Client: What chemical problem does this site pose? The target is a GntR-family regulatory protein from Micromonosporaceae, possibly just one domain of it, and the binder is a nanobody.

Target sequence: MPAKPKWAQLADHLRGQIASGELAPGDKLPSTAQLCQEHGVSTIVVRQAIFALRTEGLVEGVQGVGVFVAERPES

Starting design: QVQLVESGGGLVQAGGSLRLSCAASGSLADLEFIGWYRQAPGKQRDFLAVITSGGSPSYADSVKGRFTISRDNAKNTAYLQMNSLKVEDTAVYYCAADLIYEPDTVYWGQGTQVTVSS

Co-folded model of the target and the binder:
Amino acid sequence: MPAKPKWAQLADHLRGQIASGELAPGDKLPSTAQLCQEHGVSTIVVRQAIFALRTEGLVEGVQGVGVFVAERPES
Amino acid sequence: QVQLVESGGGLVQAGGSLRLSCAASGSLADLEFIGWYRQAPGKQRDFLAVITSGGSPSYADSVKGRFTISRDNAKNTAYLQMNSLKVEDTAVYYCAADLIYEPDTVYWGQGTQVTVSS
Repeated sequence: MPAKPKWAQLADHLRGQIASGELAPGDKLPSTAQLCQEHGVSTIVVRQAIFALRTEGLVEGVQGVGVFVAERPES
Repeated sequence: QVQLVESGGGLVQAGGSLRLSCAASGSLADLEFIGWYRQAPGKQRDFLAVITSGGSPSYADSVKGRFTISRDNAKNTAYLQMNSLKVEDTAVYYCAADLIYEPDTVYWGQGTQVTVSS
């Protein structure tokens, strides 16, 4: 059971999309519900992945609107 | 809305131990995730550990086996036990958390300095 947690796998996937430009600065991430459906994971897994990306400065939450790729990632 | 205050930092010799505390102004049970991070001058902020409201911890590989995250809802406090400290662990240590009902808002503490001397 040393496999990477599902939240970390999802975070890596999203981080890769940001690094490649598939998700560009200012783009809105899929909603929590969409990510749950697309990746077959629970809401807590999605929220933990987003928490990780937020603490890295890669995304910004806008209350009531959604989560967006940061315009200037923390550098 | 929550305020987080870190404590327990200080000067310690290499090989030593410290326990950091993250006290929350609201109920710790309302926090979905609590994480510990560190930042040395001129470096990016590093993830160290995170624990869910259910008590499931995860660690960065760099600290696995040396650091332990825990939470004590009765004391409204989360902890980071740091053992086998190295000079490279010198940094400002931060806790961060979100609320269960505010999933995309991250609250940060002000940080506590840890200095490991050789």

Consultant: The site mixes greasy and charged groups. The target's helices present aromatic W7 and F51 along with positive R47 and R54, so a binder must cover nonpolar surface while accommodating the arginines. Every structure and outcome here is computed, and none comes from an assay. Numbering is sequential along each chain rather than by an antibody scheme.

Client: The opening round is D104L, in the binder's CDR3. Verdict?

Consultant: Neutral, as predicted. Aspartate rests against target G61. Leucine extends that contact to V62 and Q63 and adds a backbone hydrogen bond to target R54, while binder F47 meets target W7. The extra contacts bring no clear gain, so the starting design remains the baseline.

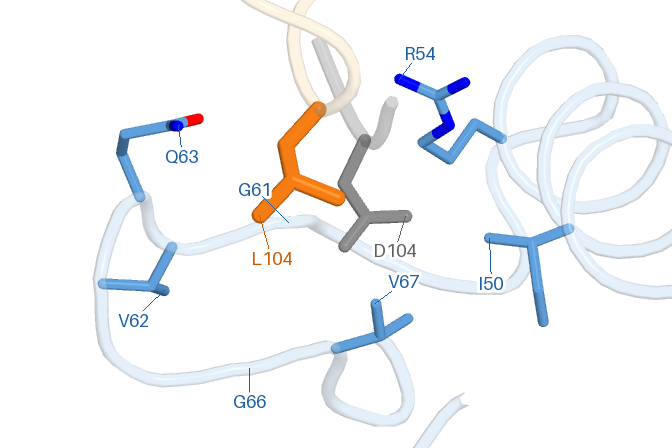
D104L near target R54, G61, V62 and Q63, with the old side chain gray, the new one orange and target residues blue. Dashes in these pictures mark polar contacts in a single prediction; the discussion ignores those that don't recur across predictions.

Client: Does F33Y, in CDR1, weaken or strengthen binding?

Consultant: It's predicted to weaken it greatly, and no reliable complex emerges. The phenylalanine nestles among target I44, R47, Q48 and F51. That space may have neither room nor a partner for an added hydroxyl.

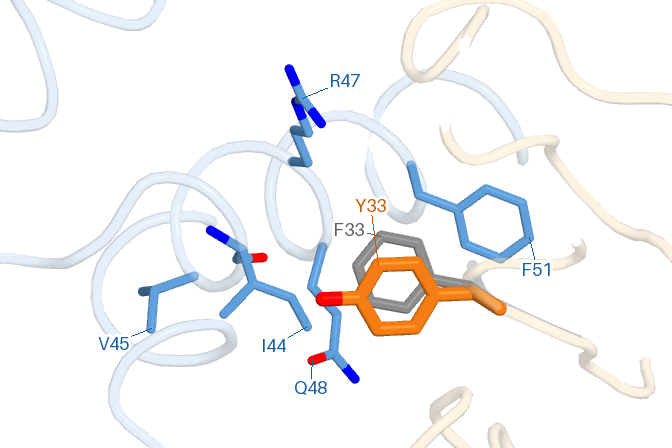
F33Y laid onto the earlier pose, with target I44, R47, Q48 and F51.

Client: How would you describe the impact of F33W?

Consultant: Strongly negative, most likely. Tryptophan keeps the aromatic character, yet the binder can't be placed with confidence. Both larger rings fare badly, which suggests a tight space beside target F51.

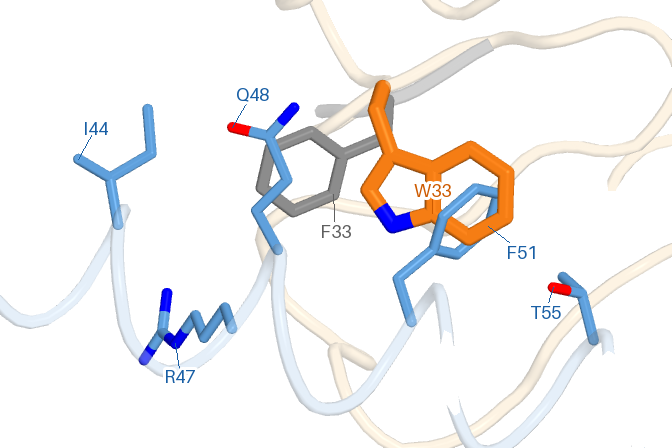
F33W laid onto the earlier pose, with target I44, R47, Q48 and F51.

Client: What does G35S, also in CDR1, do to affinity?

Consultant: It lowers predicted affinity sharply, leaving no dependable pose. The glycine only grazes target F51. Having no side chain may be its value, leaving room for that ring or for neighboring binder residues.

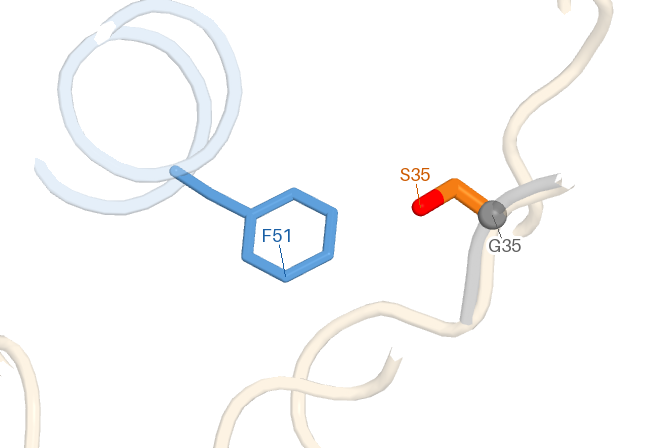
G35S laid onto the earlier pose, with target F51.

Client: Verdict on L99E/E102N, both in CDR3?

Consultant: Neutral in the predictions, so neither is kept. L99 has no steady target contact, whereas E99 makes a backbone hydrogen bond to target R47. N102 gives up the glutamate's faint touch on target Q63, and binder E32 loses its salt bridge to R47. The gains and losses may cancel.

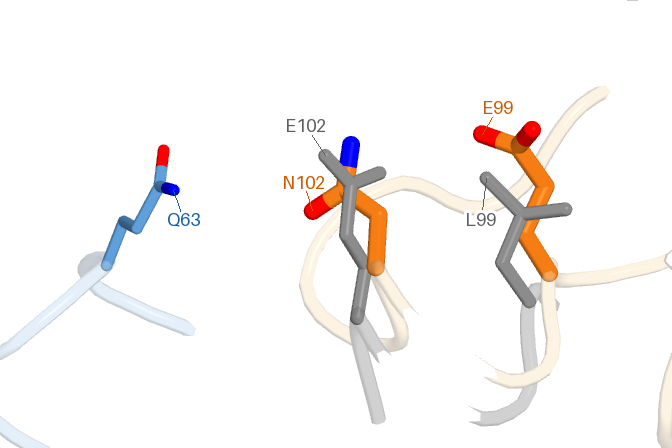
L99E/E102N, with target Q63.

Client: Does V106T, in CDR3, weaken or strengthen binding?

Consultant: It weakens predicted binding. Valine lies against target F51, R54 and T55. Threonine has a similar shape but trades that packing for a hydrogen bond to R54, apparently a poor exchange for nonpolar contact.

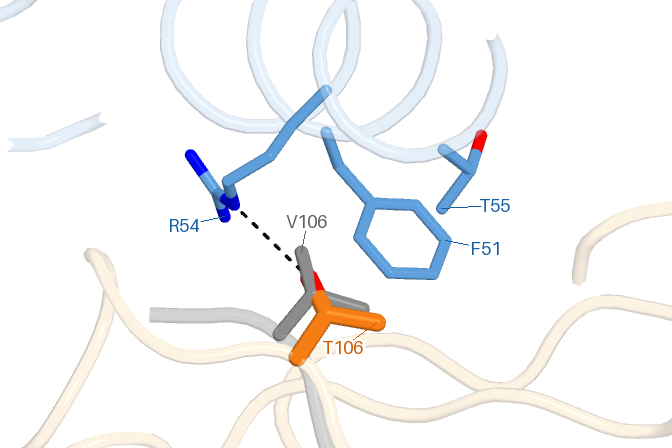
V106T, with target F51, R54 and T55.

Client: How would you describe the impact of D98N, in CDR3?

Consultant: Positive, most likely, and it becomes the baseline. Both side chains lie against target F51, but the amide is uncharged and probably cheaper to bury beside an aromatic ring. Binder I100 also gains a backbone hydrogen bond to target R47.

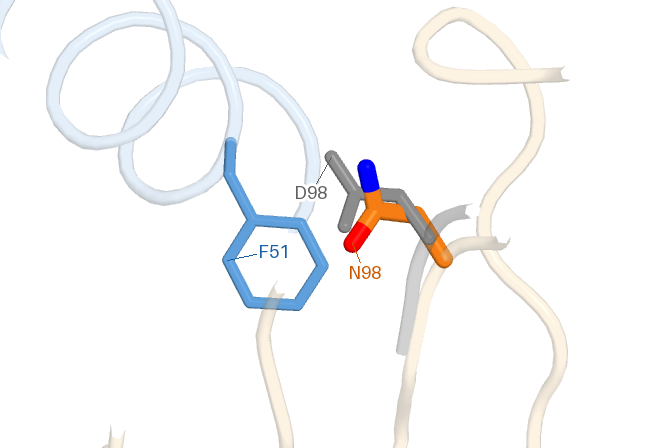
D98N, with target F51.

Client: What does A97D, next door, do to affinity?

Consultant: It lowers computed affinity steeply, with no trustworthy arrangement of the pair. Alanine just brushes target F51. Aspartate presumably forces both bulk and charge into a cramped nonpolar spot.

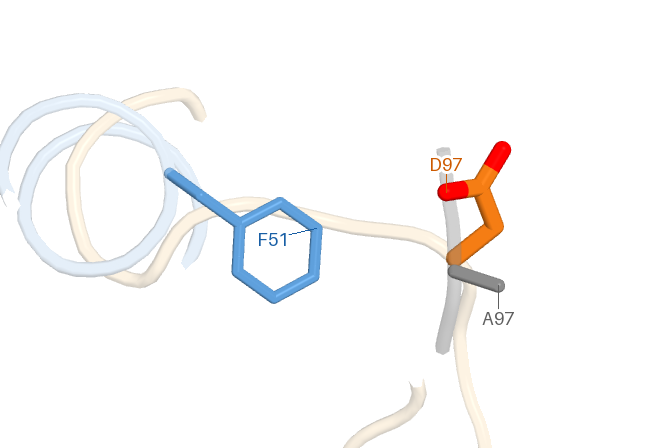
A97D laid onto the earlier pose, with target F51.

Client: Verdict on F33L?

Consultant: Predicted to be detrimental. Leucine keeps target Q48 and F51 but loses I44 and R47. Binder E32 picks up I44, but I100 loses its bond to target R47 and D104 leaves target G61. With larger rings also disfavored, phenylalanine seems to match this space best.

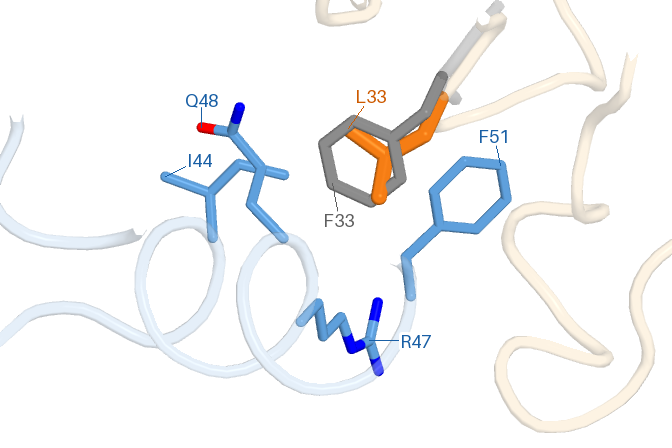
F33L, with target I44, R47, Q48 and F51.

Client: Does E32I/D104E, spanning CDR1 and CDR3, weaken or strengthen binding?

Consultant: It weakens it severely in the model, which finds no convincing pose. In the baseline, E32 forms a salt bridge with target R47. D104 now forms one with target R54, alongside a backbone hydrogen bond, and touches G61. Isoleucine removes the first charge pair and glutamate may misplace the second, but I can't divide the blame.

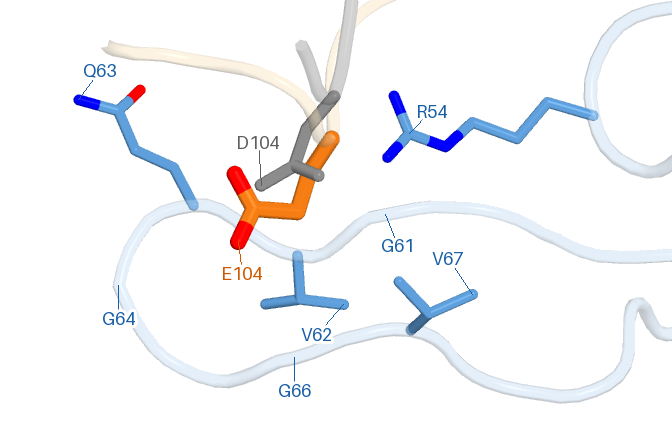
The D104E substitution, with target R54, G61, V62 and Q63.

Client: How would you describe the impact of V106D?

Consultant: Very negative, most likely, and how the binder sits becomes uncertain. Target R54 might seem to invite an acid, but valine also covers target F51 and T55. As with threonine, polarity appears unwelcome here, and a full charge more so.

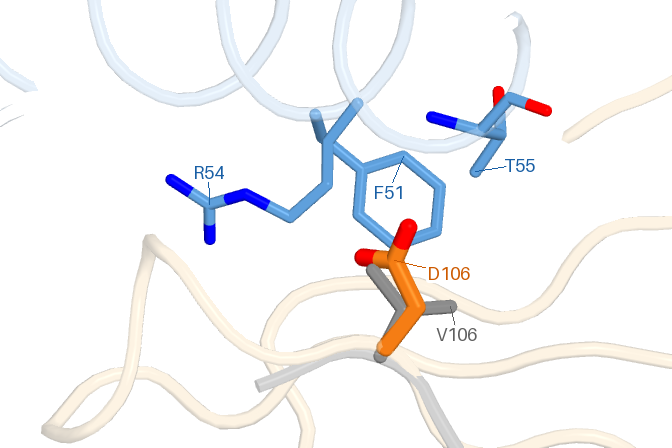
V106D laid onto the earlier pose, with target F51, R54 and T55.

Client: What does T52I, in CDR2, do to affinity?

Consultant: It lowers predicted affinity. Either residue only skims target Q48, and binder E32 gains contact with target I44, so the contacts don't explain the drop.

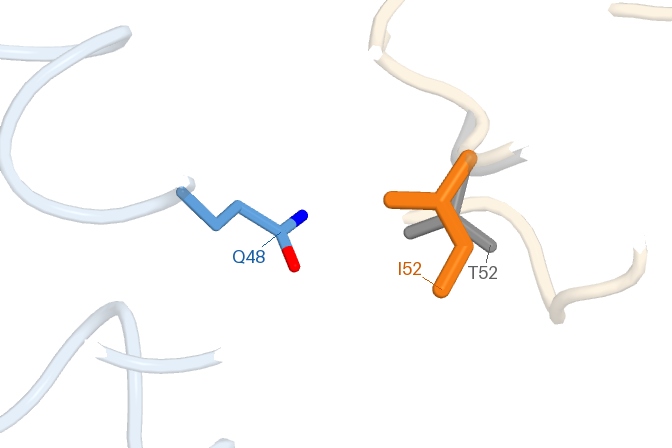
T52I, with target Q48.

Client: Verdict on V50A, also in CDR2?

Consultant: Detrimental, by prediction. Valine presses against target W7, while alanine loses that contact and merely brushes target Q48. A methyl group is probably too short to cover the indole ring.

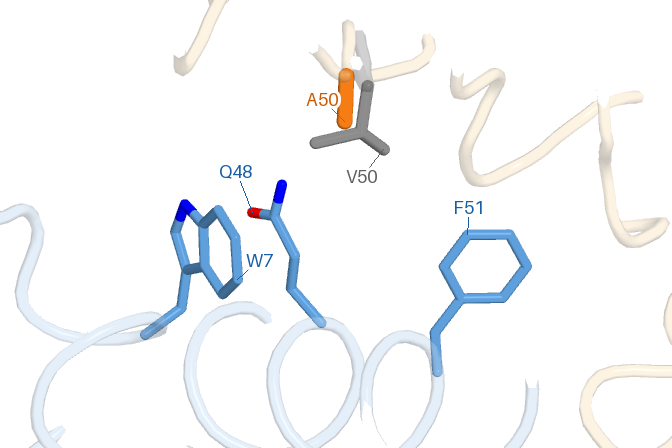
V50A, with target W7, Q48 and F51.

Client: Does D104L weaken or strengthen binding on the baseline carrying D98N?

Consultant: It strengthens predicted binding and joins the baseline. Leucine gives up the salt bridge to target R54, keeps the backbone hydrogen bond and the G61 contact, and reaches target V67. Nonpolar contact with the strands seems to outweigh the charge pair. The same substitution was neutral earlier, so its value appears to depend on N98, perhaps through how the loop sits.

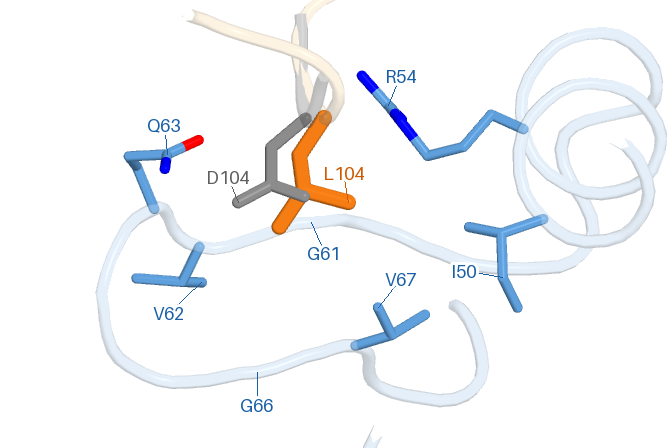
D104L, with target R54, G61 and V67.

Client: How would you describe the impact of E102R/V106L, both in CDR3?

Consultant: Positive, most likely, and both enter the baseline. Arginine settles against target Q63, which glutamate hardly reached. Valine by now contacts target F51 and R54, and leucine extends to T55 as well. Binder P103 and T105 gain backbone hydrogen bonds to R54, and binder F47 meets target W7, though binder Y37 loses its hydrogen bond to T55. Leucine fits the apparent nonpolar preference at 106, but neither substitution can be credited alone.

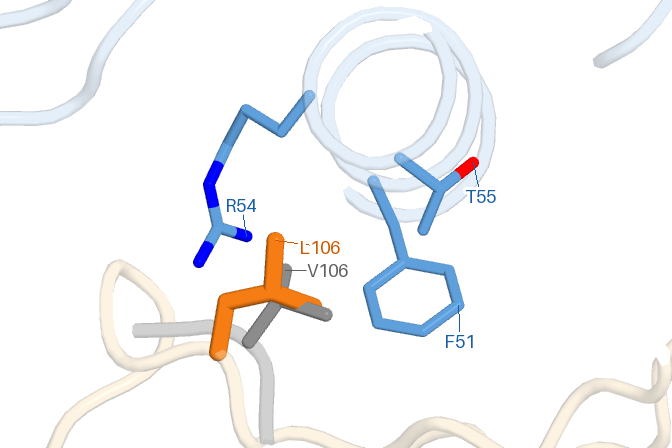
The V106L substitution, with target F51, R54 and T55.

Client: What does T52V do to affinity?

Consultant: It lowers modelled affinity markedly, so the baseline stays. The slight touch on target Q48 disappears and the pose shifts, taking binder F47 and V50 off target W7, and R102 off target Q63. Valine and isoleucine both lack threonine's hydroxyl, which may help hold CDR2 in shape.

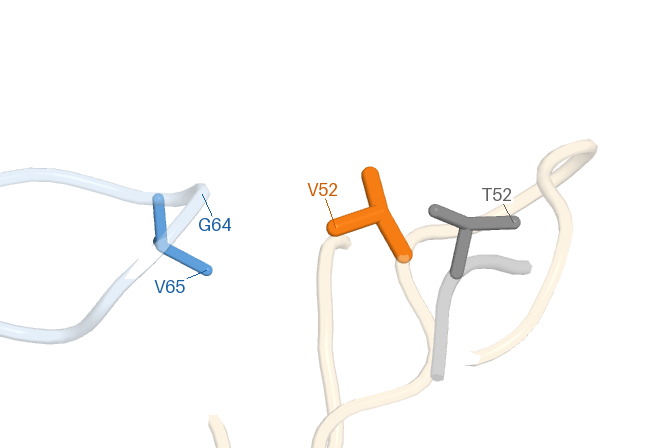
T52V, with the old binder laid onto the new pose, near target G64 and V65.

Client: Which design is best overall?

Consultant: The one carrying D98N/E102R/D104L/V106L. It's predicted to bind far better than the start, with a confidently modelled interface.

Final design: QVQLVESGGGLVQAGGSLRLSCAASGSLADLEFIGWYRQAPGKQRDFLAVITSGGSPSYADSVKGRFTISRDNAKNTAYLQMNSLKVEDTAVYYCAANLIYRPLTLYWGQGTQVTVSS

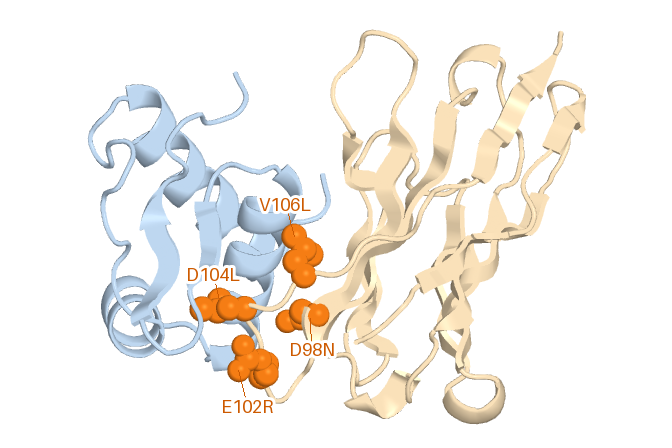
The whole final complex, with the target pale blue, the binder pale orange and side chains that differ from the start as orange spheres.

Client: So what does this target want from a binder?

Consultant: The predictions favor snug, uncharged cover for target F51, with phenylalanine at binder 33, asparagine at 98, a nonpolar side chain at 106, and small G35 and A97 left alone. Target W7 is met by binder F47, V50 and a hydrogen bond from S58, while framework Y37, R45 and W108 meet target T55. Given N98, leucine suits 104, against the target's strands, and R102 lies along target Q63.

The target's arginines take hydrogen bonds from the CDR3 backbone, plus a salt bridge between binder E32 and target R47. The predictions argue against resizing binder 33, adding polarity at 106, putting an acid at 97, shortening 50, or swapping T52 for a purely nonpolar residue.